The target is chloramphenicol acetyltransferase from an unclassified Loktanella: MIIKYLRRLRARRRQYRNVSKSAKLEWPVSPGGAIIKDRASIGRYTYLIRGTRVARGTTIGRFCTIATGVDIGPPEHPMDWMSVHSFQYNTGHFRDVPGYDKPRRIKHKSRPSTAIGHDVWIGTKVVVRRGVKVGDGAILGAGSFVNKDVPPHAIVGGIPALVIRYRFDAATIARFQRVKWWTLTPQEMDGITFNDVDAALDQIERIKAPAD

The starting antibody Fv, numbered sequentially along its heavy (H:) and light (L:) chains: VH: EVQLQESGPSLVKPSQTLSLTCSVTGDSITSGYWSWIRKFPGNKLEYMGYIYRSGRTYYHPSLKSRISITRDTSKNQHYLQLSSVTTEDTATYYCANPLGEYWGEGTLVTVSA VL: DIVLTQSPATLSVTPGDSVSLSCRASQSLWYFLHWYQQKSHESPRLLIKYADQRASGIPSRFSGSGSGTDFTLSINSVETEDFGMYFCQQNQNGHFTFGGGTKLEIK

Predicted structure:
């Protein structure tokens, strides 16, 4: 009994060991040992897996499924300056090397933070480029390089990623955007027929309707 | 392969109810969603509404008090009813499948006293 | 309500010219914007779906671009059968709407 309790406590601590103190996690979130950088925001019921990295200021919605080896919003280097090297704009990797900090640094403007919607499935080893917006219910195929915005309920894949298809027809996608089932908790969704989209959405609408 | 055909009266008096039928072949109205669209004199299109595969309906807000879209799945038909019509409802009425990949030929309905 | 504003209202061209038609949305549509053609005495015809995907059977001289709030339909080398009305339509939220249309006419 006590040995099992202590093992569970250590596992929970390991989940959070790479989460920045300034990150905002809407309880419950399972960080899974992923690296979550400063000011990142993650919605409830999202889980991540070890080996995944979430960059500074990234926003992630609720109920996301994020696999291992994912890199969301990695930093970019200038492509149109004298060099691609960071010595031009910070001192990071060589701050202890004599004279490295001598040249005056030029300020480098980053792309906006990456934004991931609700109910997004991000497959293993996906890279989401900094500044990309991913719509609710999207699926990012394993191994993809996602360098453009992804519409709600789109399935994308490849390098660079392209839309393969949409999960549902246009009216069904619009219905998801109106219903917003991710505003409910799993307890509130007891009895929902999850494997029948039409029935499930009807049931969610009844739950969210004003009482008579 | 999908074919849609509108049918119904071409002349309706003001204050009456306009009623049209869309007959569908080559696909089932129990899949996708099925729409009514009208074209006014002056080449303006209005998306009136649609009936979803579950039977649930969605209407343009300006028509919400006057429009009803229903269906008969055994006949593979869906129906438009527009109540309290005025001369401003004179238009060519079309039915269409999802995204309008296929359209009916349209039927001109004139509302005149 | 999402308002779609098409411009210009009328475009007069000679066959062989290349043209661009604009559709601007009052809110972001992502890629949920579609283009239709309607010639005199014909039903509307789907040209472009999801901003940039040509519908089946549509000639390659038609192309779509844009996302979010600004969308363009391009016709490369207009042919005589291309004259007529062009409409954009959105399906982002609660009800679907059309733009006001652009008339493409012979100069």
């Amino acid at each position: 009994m006590i040995i099992k309790y202590l093992r569970r406590l250590r596992a929970r601590r390991r989940q959070y060991r790479n989460v920045s103190k300034s990150a905002k996690l809407e309880w419950p979130v399972s960080p899974g040992g992923a690296i979550i950088k400063d000011r990142a925001s993650i919605g409830r019921y999202t889980y991540l897996i070890r080996g995944t990295r979430v960059a500074r200021g990234t926003t992630i919605g609720r109920f996301c499924t994020i696999a291992t080896g994912v890199d969301i919003g990695p930093p970019e280097h200038p492509m149109d300056w004298m060099s691609v090297h960071s010595f031009q704009y910070n001192t990071g990797h060589f701050r202890d090397v004599p004279g490295y900090d001598k040249p005056r640094r030029i300020k480098h403007k980053s792309r906006p933070s990456t934004a991931i919607g609700h109910d997004v499935w991000i497959g293993t080893k996906v890279v989401v480029r900094r500044g990309v917006k991913v719509g609710d219910g999207a699926i990012l195929g394993a191994g993809s390089f996602v360098n453009k915005d992804v519409p709600p309920h789109a399935i994308v894949g490849g390098i660079p990623a392209l839309v393969i298809r949409y999960r549902f027809d246009a009216a069904t996608i619009a219905r998801f955007q109106r219903v917003k089932w991710w505003t409910l908790t799993p307890q509130e969704m007891d009895g929902i027929t999850f494997n029948d989209v039409d029935a499930a959405l009807d049931q969610i609408e009844r739950i969210k309707a004003p009482a008579d | 392969e999908v074919q849609l055909q509108e049918s119904g009266p071409s002349l309706v008096k003001p204050s009456q109810t306009l009623s049209l039928t869309c007959s569908v072949t080559g696909d089932s109205i129990t899949s996708g969603y099925w729409s009514w669209i009208r074209k006014f004199p002056g080449n303006k299109l209005e998306y009136m509404g649609y009936i979803y595969r579950s039977g649930r309906t969605y209407y343009h807000p300006s028509l919400k008090s006057r429009i009803s879209i229903t269906r008969d799945t055994s006949k593979n038909q869906h129906y438009l009813q527009l109540s309290s019509v005025t001369t401003e409802d004179t238009a060519t009425y079309y039915c269409a499948n999802p995204l309008g990949e296929y359209w009916g030929e349209g039927t001109l309905v004139t509302v005149s006293a | 309500d999402i308002v779609l504003t098409q411009s210009p209202a009328t475009l007069s061209v000679t066959p062989g010219d290349s043209v661009s038609l604009s559709c601007r949305a009052s809110q972001s549509l992502w890629y949920f914007l579609h283009w239709y053609q309607q010639k005199s005495h014909e039903s509307p015809r789907l040209l472009i779906k999801y901003a940039d995907q040509r519908a089946s059977g549509i000639p390659s001289r038609f192309s779509g671009s844009g996302s979010g709030t600004d969308f363009t339909l391009s016709i490369n080398s207009v042919e005589t059968e291309d004259f007529g009305m062009y409409f954009c339509q959105q399906n982002q939220n609660g009800h679907f709407t059309f733009g006001g249309g652009t008339k493409l006419e012979i100069k």

Every structure and effect on binding here comes from computation, not measurement.

## Variant 1: heavy-chain tyrosines

H:Tyr33Phe + H:Tyr50Phe removes two hydroxyls. Both tyrosines rest on the target's Ala171 (target residues carry no prefix), and H:Tyr33 also meets Asp169 and Ala170. The predicted call is sharply reduced binding. H:Phe33 loses Asp169 and L:Phe96 leaves Ala171, so at least one hydroxyl may help seat this helix.

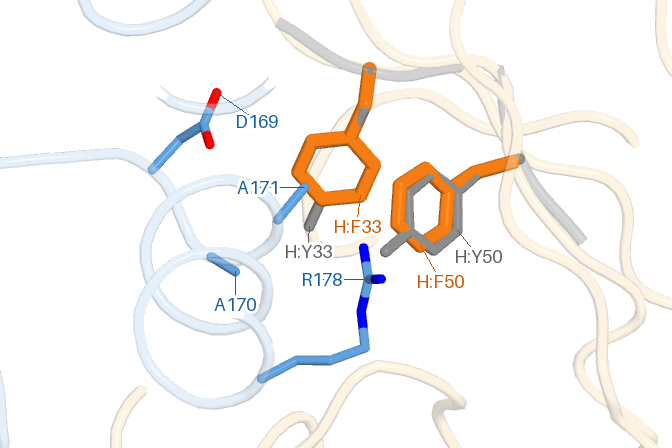
H:Tyr33Phe + H:Tyr50Phe near Asp169 and Ala171, with old side chains gray, new ones orange and target residues blue. Here and below, any dashes link polar atoms that lie close in one sampled model; the text goes by what most predictions agree on, which may be fewer bonds.

## Variant 2: smaller side chains

H:Leu99Gly + L:Tyr50Thr trims a leucine grazing Ala170 and a ring lying against Tyr166. The model calls this a probable impairment. Glycine makes no lasting contact and threonine hardly reaches Tyr166, suggesting a cost in aromatic packing.

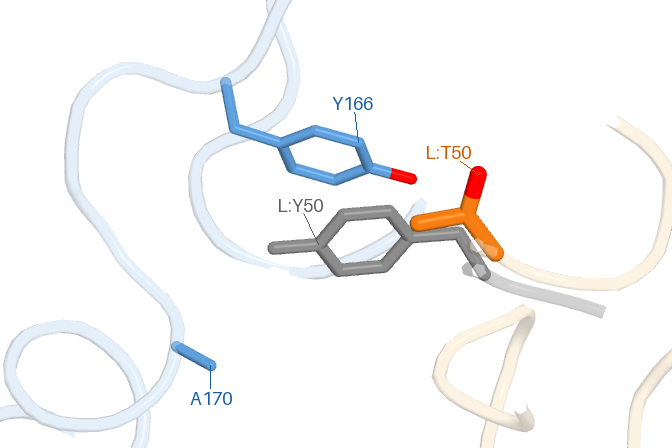
L:Tyr50Thr with Tyr166 and Ala170.

## Variant 3: CDR-L3

L:Gln92Asn + L:Gly94Phe changes a glutamine brushing Ala174 and Gln177 and a glycine just reaching Arg178. Per the model, it probably impairs recognition. L:Phe94 settles against Arg178, but L:Asn92 disengages and H:Tyr33 loses Ala170, perhaps outweighing that gain.

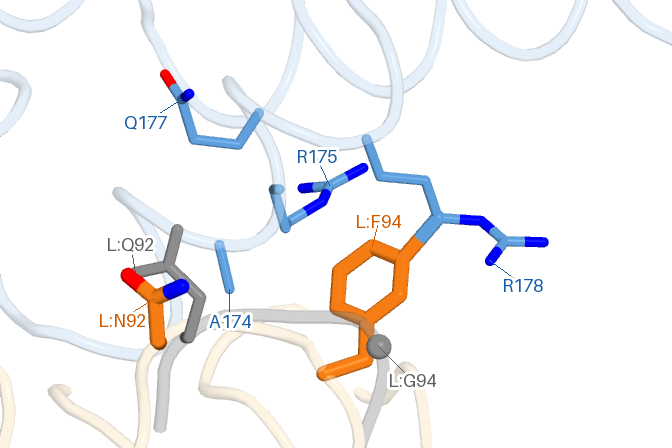
L:Gln92Asn + L:Gly94Phe near Gln177 and Arg178.

## Variant 4: charge reversal

H:Arg56Glu + L:Tyr50Trp replaces the ring on Tyr166 and an arginine that lies near Arg175 but salt-bridges Asp202 and Glu205. Against the current lead, still the starting Fv, the computed outcome is strongly negative. No reliable pose emerges; the two target carboxylates plausibly repel glutamate.

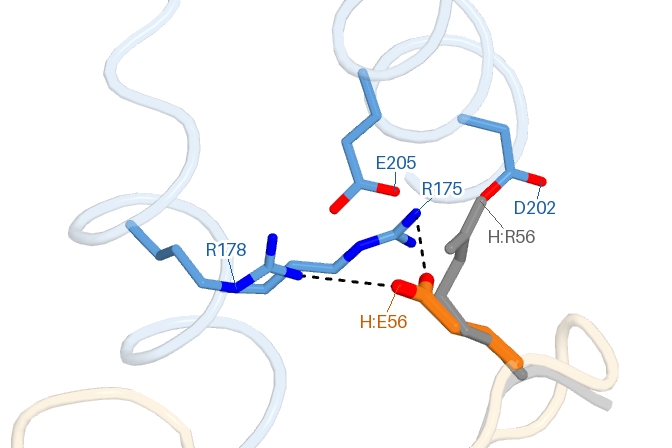
H:Arg56Glu with Arg175, Asp202 and Glu205.

## Variant 5: both CDR3 loops

Next comes H:Leu99Asn + L:Asn91Ser + L:Gln92Phe + L:His95Asp. L:Asn91 sits against Ala170, H:Leu99 grazes it, L:Gln92 brushes Ala174 and Gln177, and L:His95 has no regular partner. The binder shows a predicted gain in affinity and becomes the current lead. L:Phe92 lies against Gln177, L:Phe96 reaches Ala170, and L:Asn93 gains a backbone hydrogen bond with Arg178. A better-seated CDR-L3 may offset contacts shed by H:Tyr33 and H:Tyr52.

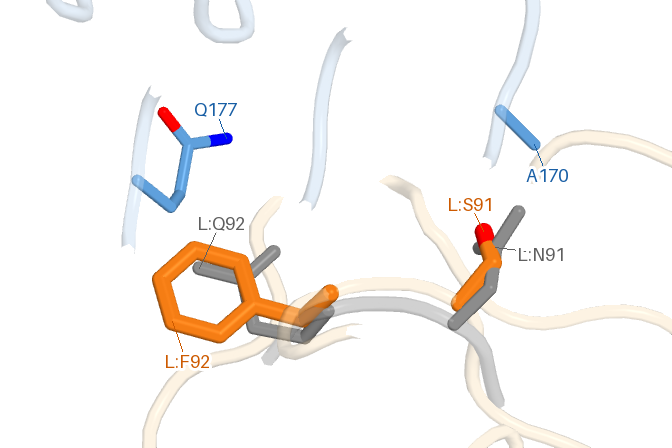
L:Asn91Ser + L:Gln92Phe with Ala170 and Gln177.

## Variant 6: two glycines

H:Gly32Gln + L:Gly94Leu adds side chains where H:Gly32 skims Asp169 and L:Gly94 skims Ala174 and Arg178. The variant is expected to bind more strongly and takes over as the current lead. Glutamine finds no steady partner, while leucine covers Ala171, Ala174 and Arg175. H:Tyr33 gains hydrogen bonds to Thr172 and Arg175, although H:Tyr50 and H:Tyr52 leave Ala171. The alanines probably offer a shallow nonpolar seat for leucine.

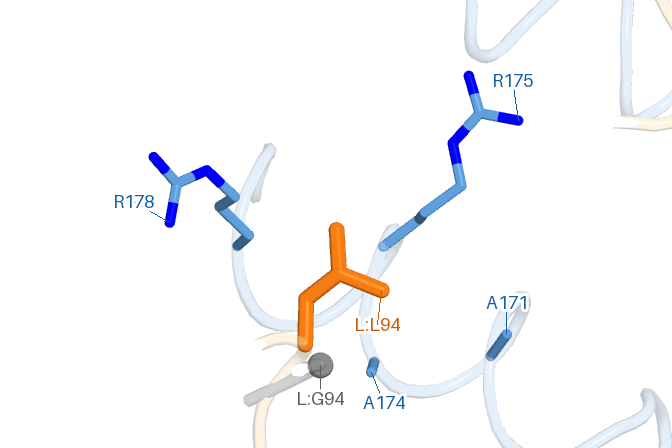
L:Gly94Leu beside Ala171, Ala174 and Arg175.

## Variant 7: CDR-L1 aromatics

L:Trp30Val + L:Phe32Asn replaces two rings on Pro151 and Pro152. The tryptophan also spans Lys133 to Gly135 and Val150; the phenylalanine reaches Tyr166 and Ile173. The prediction is much weaker binding. Valine meets only Asp149 and Pro151, and asparagine merely skims the prolines, which likely need broad aromatic faces.

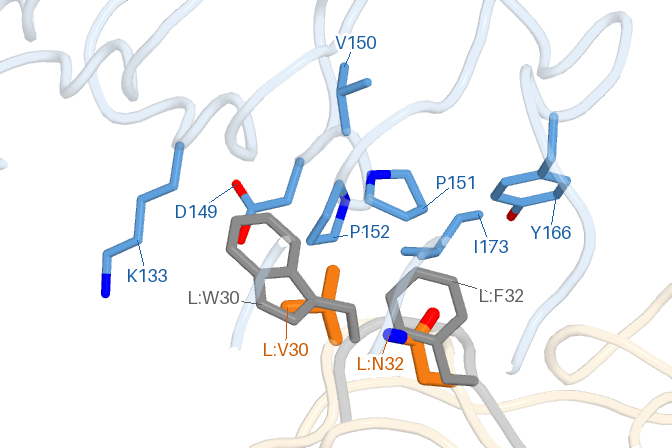
L:Trp30Val + L:Phe32Asn around Pro151, Pro152 and Tyr166.

## Variant 8: across both chains

In H:Tyr33Phe + H:Arg56Asn + L:Trp30Tyr + L:Gln53Trp, the outgoing residues respectively hydrogen-bond Thr172 and Arg175, salt-bridge Asp202 and Glu205, cover the proline patch, and graze Val163 and Tyr166. Severe impairment is predicted. Those hydrogen bonds and salt bridges vanish, though H:Asn56 hydrogen-bonds Asp202, and L:Tyr30 misses Lys133 to Gly135. Laying L:Trp53 on Tyr166 apparently cannot compensate.

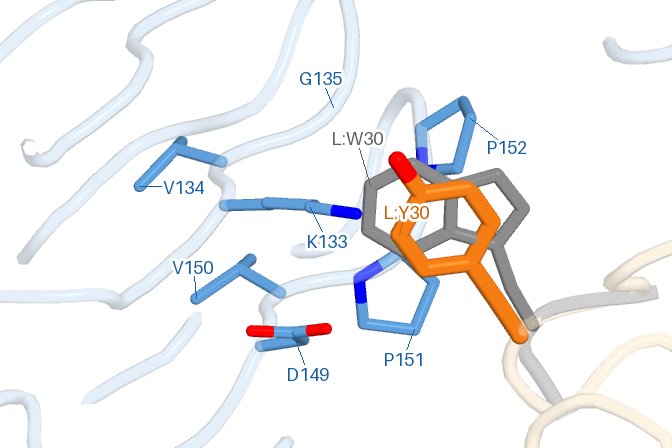
L:Trp30Tyr with Lys133 to Gly135 and Asp149 to Pro152.

## Variant 9: proline and phenylalanine

H:Pro98Ala + L:Phe92Tyr alters a proline on Ala171 and a residue with a backbone hydrogen bond to Gln177. Per the model, recognition is probably about the same, and the current lead stays. Both replacements touch the target only lightly, so the original contacts may contribute little.

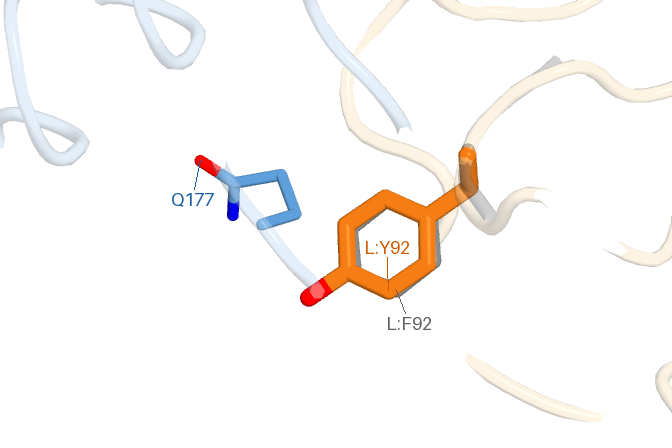
L:Phe92Tyr beside Gln177.

## Variant 10: around the CDR2 loops

H:Tyr52Asp + H:Arg53Val + L:Tyr50Asn + L:Phe92Trp replaces an arginine that salt-bridges Asp169 and Asp198 and hydrogen-bonds Thr172, plus aromatic residues contacting Arg175, Tyr166 and Gln177. The computed outcome is heavily negative for binding. The model cannot place the antibody confidently; making CDR-H2 more negative beside target aspartates is one plausible cause.

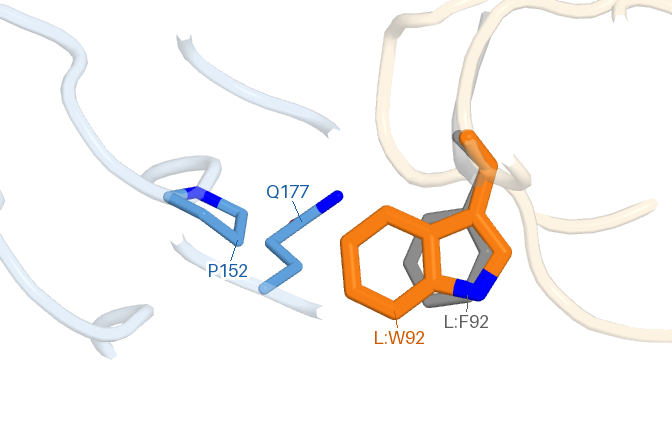
L:Phe92Trp, overlaid on the current lead's pose, with Pro152 and Gln177.

## Variant 11: along the helix

H:Tyr33Glu + L:Tyr31Met + L:Ser91Tyr + L:Asn93Ile swaps the tyrosine bonded to Thr172 and Arg175, another on Pro151, and two small residues grazing Ala174. Compared with the current lead, predicted affinity falls steeply. Without a trustworthy pose, contacts cannot explain this, though glutamate near Asp169 and Asp198 is a suspect.

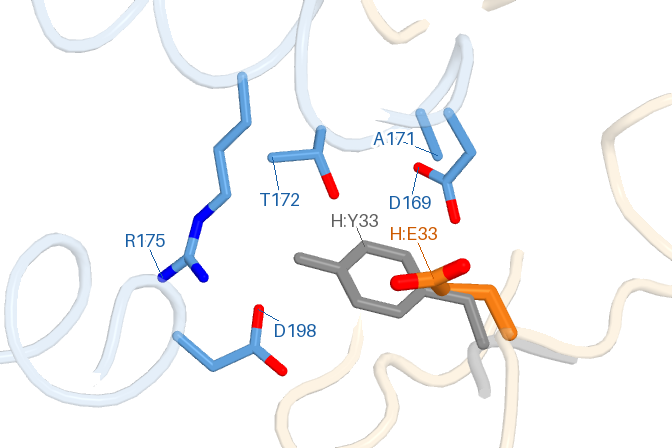
H:Tyr33Glu among Asp169, Thr172, Arg175 and Asp198.

## Variant 12: hydroxyl groups

H:Tyr33Phe + H:Ser54Asn changes the tyrosine bonded to Thr172 and Arg175 and a serine bonded to Asp202. The variant is expected to bind less strongly. Asparagine keeps the Asp202 bond, whereas phenylalanine retains only packing; L:Trp30 also loses Pro151, and L:Phe96 loses Ala171. Suspicion again falls on the missing tyrosine hydroxyl.

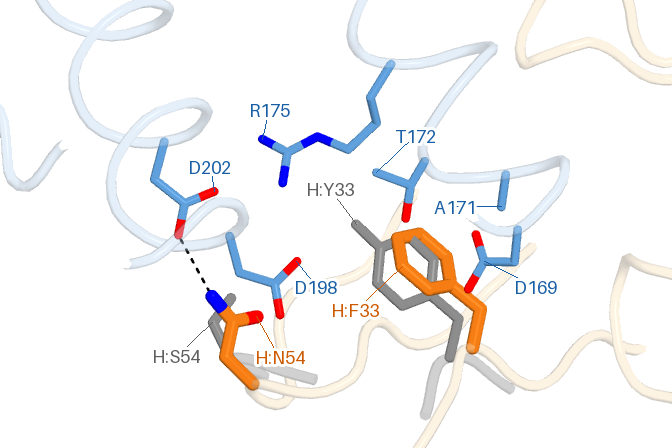
H:Tyr33Phe + H:Ser54Asn with Thr172, Arg175 and Asp202.

## Variant 13: CDR-L1 and CDR-L3

L:Tyr31Phe + L:Phe32Ser + L:Leu94His + L:Asp95Ser alters two rings on the proline patch, the leucine on the helix and an aspartate brushing Arg178. The predicted call is greatly reduced binding. The pose is unresolved, but polar replacements at L:32 and L:94 could weaken two nonpolar contact areas together.

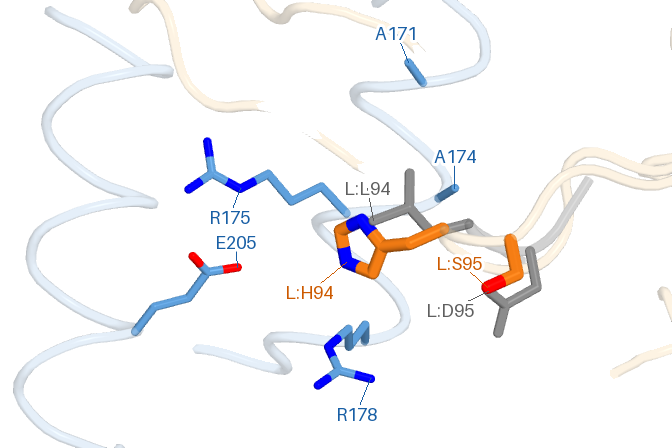
L:Leu94His + L:Asp95Ser near Ala174, Arg175 and Arg178.

## Variant 14: side-chain size

H:Tyr33Trp + H:Tyr58Leu exchanges the tyrosine on Ala171, Thr172 and Arg175 and another against Arg178. The model indicates probable impairment. Leucine still meets Arg178, but tryptophan keeps only Ala171, and H:Arg53 trades Asp169 and Thr172 for Asp196. The larger ring seems to rearrange this polar network.

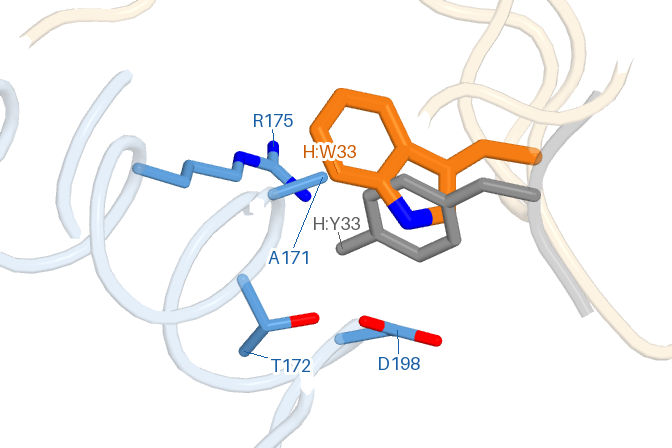
H:Tyr33Trp with Ala171, Thr172, Arg175 and Asp198.

## Variant 15: light-chain charges

L:Tyr31Lys + L:Asn93Asp replaces a ring on Pro151 and an amide skimming Ala174. Per the model, it probably enhances recognition, and it becomes the current lead. Lysine preserves the Pro151 contact, while L:Asp93 and L:Asp95 both salt-bridge Arg178, which L:Leu94 now also contacts. Charge complementarity around that arginine is the likeliest explanation.

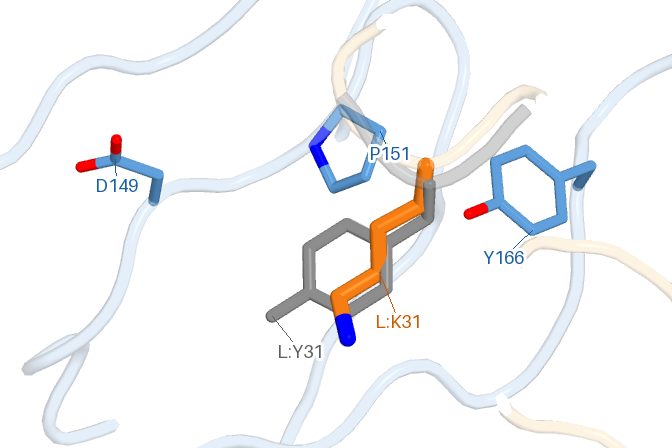
L:Tyr31Lys with Asp149, Pro151 and Tyr166.

## Variant 16: redistributing rings

In H:Tyr58Ser + L:Phe32Met + L:Tyr50His + L:Leu94Phe, the old residues respectively hydrogen-bond Arg178, cover the prolines, lean on Tyr166, and span Ala174, Arg175 and Arg178. The computed outcome is negative for binding. Histidine keeps Tyr166, but serine disengages, methionine loses Pro151 and Tyr166, and phenylalanine trades Arg178 for Ala171. A looser hold on Arg178 and the proline patch may be responsible.

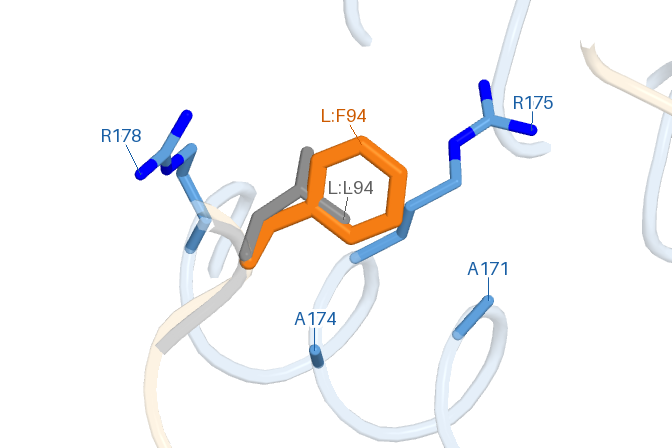
L:Leu94Phe with Ala171, Ala174, Arg175 and Arg178.

## Variant 17: leucine and tyrosine exchanged

H:Tyr33Leu + L:Leu94Tyr replaces the tyrosine now bonded to Thr172, Arg175 and Asp198 and the leucine along Ala174, Arg175 and Arg178. Relative to the current lead, the binder shows a predicted loss of affinity. L:Tyr94 adds Ala171, but H:Leu33 only grazes the target, and the missing hydrogen bonds probably dominate.

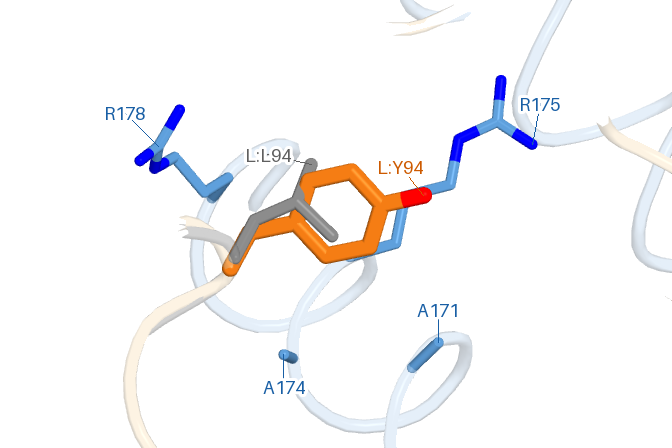
L:Leu94Tyr with Ala171, Ala174, Arg175 and Arg178.

## What the target wants

The best design is variant 15, which retains the mutations of variants 5 and 6 and is predicted to bind far better than the start: VH: EVQLQESGPSLVKPSQTLSLTCSVTGDSITSQYWSWIRKFPGNKLEYMGYIYRSGRTYYHPSLKSRISITRDTSKNQHYLQLSSVTTEDTATYYCANPNGEYWGEGTLVTVSA VL: DIVLTQSPATLSVTPGDSVSLSCRASQSLWKFLHWYQQKSHESPRLLIKYADQRASGIPSRFSGSGSGTDFTLSINSVETEDFGMYFCQQSFDLDFTFGGGTKLEIK

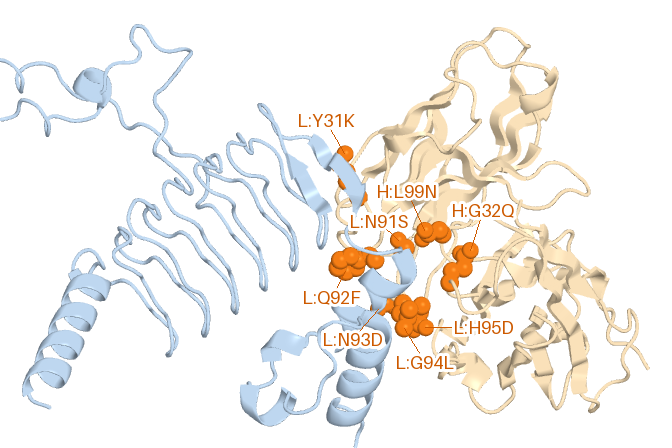
The final complex, with the target pale blue, the binder pale orange and side chains differing from the start as orange spheres.

No mutation is tested alone, so individual preferences are inferred. Along the helix from Ala170 to Arg178, the predictions favor tyrosine at H:33 for both packing and hydrogen bonds, leucine at L:94 over the nonpolar face, and aspartates at L:93 and L:95 around Arg178. They favor arginine at H:53 facing Asp169 and Asp198, and at H:56 facing Asp202 and Glu205. The surface formed by Pro151, Pro152 and Tyr166 appears to want L:Trp30, L:Phe32 and L:Tyr50, while L:31 accepts lysine and L:92 takes phenylalanine or tyrosine.

The predictions argue against replacing H:Tyr33, even with another aromatic, shrinking the rings at L:30, L:32 and L:50, or putting acidic heavy-chain residues opposite the target's carboxylates.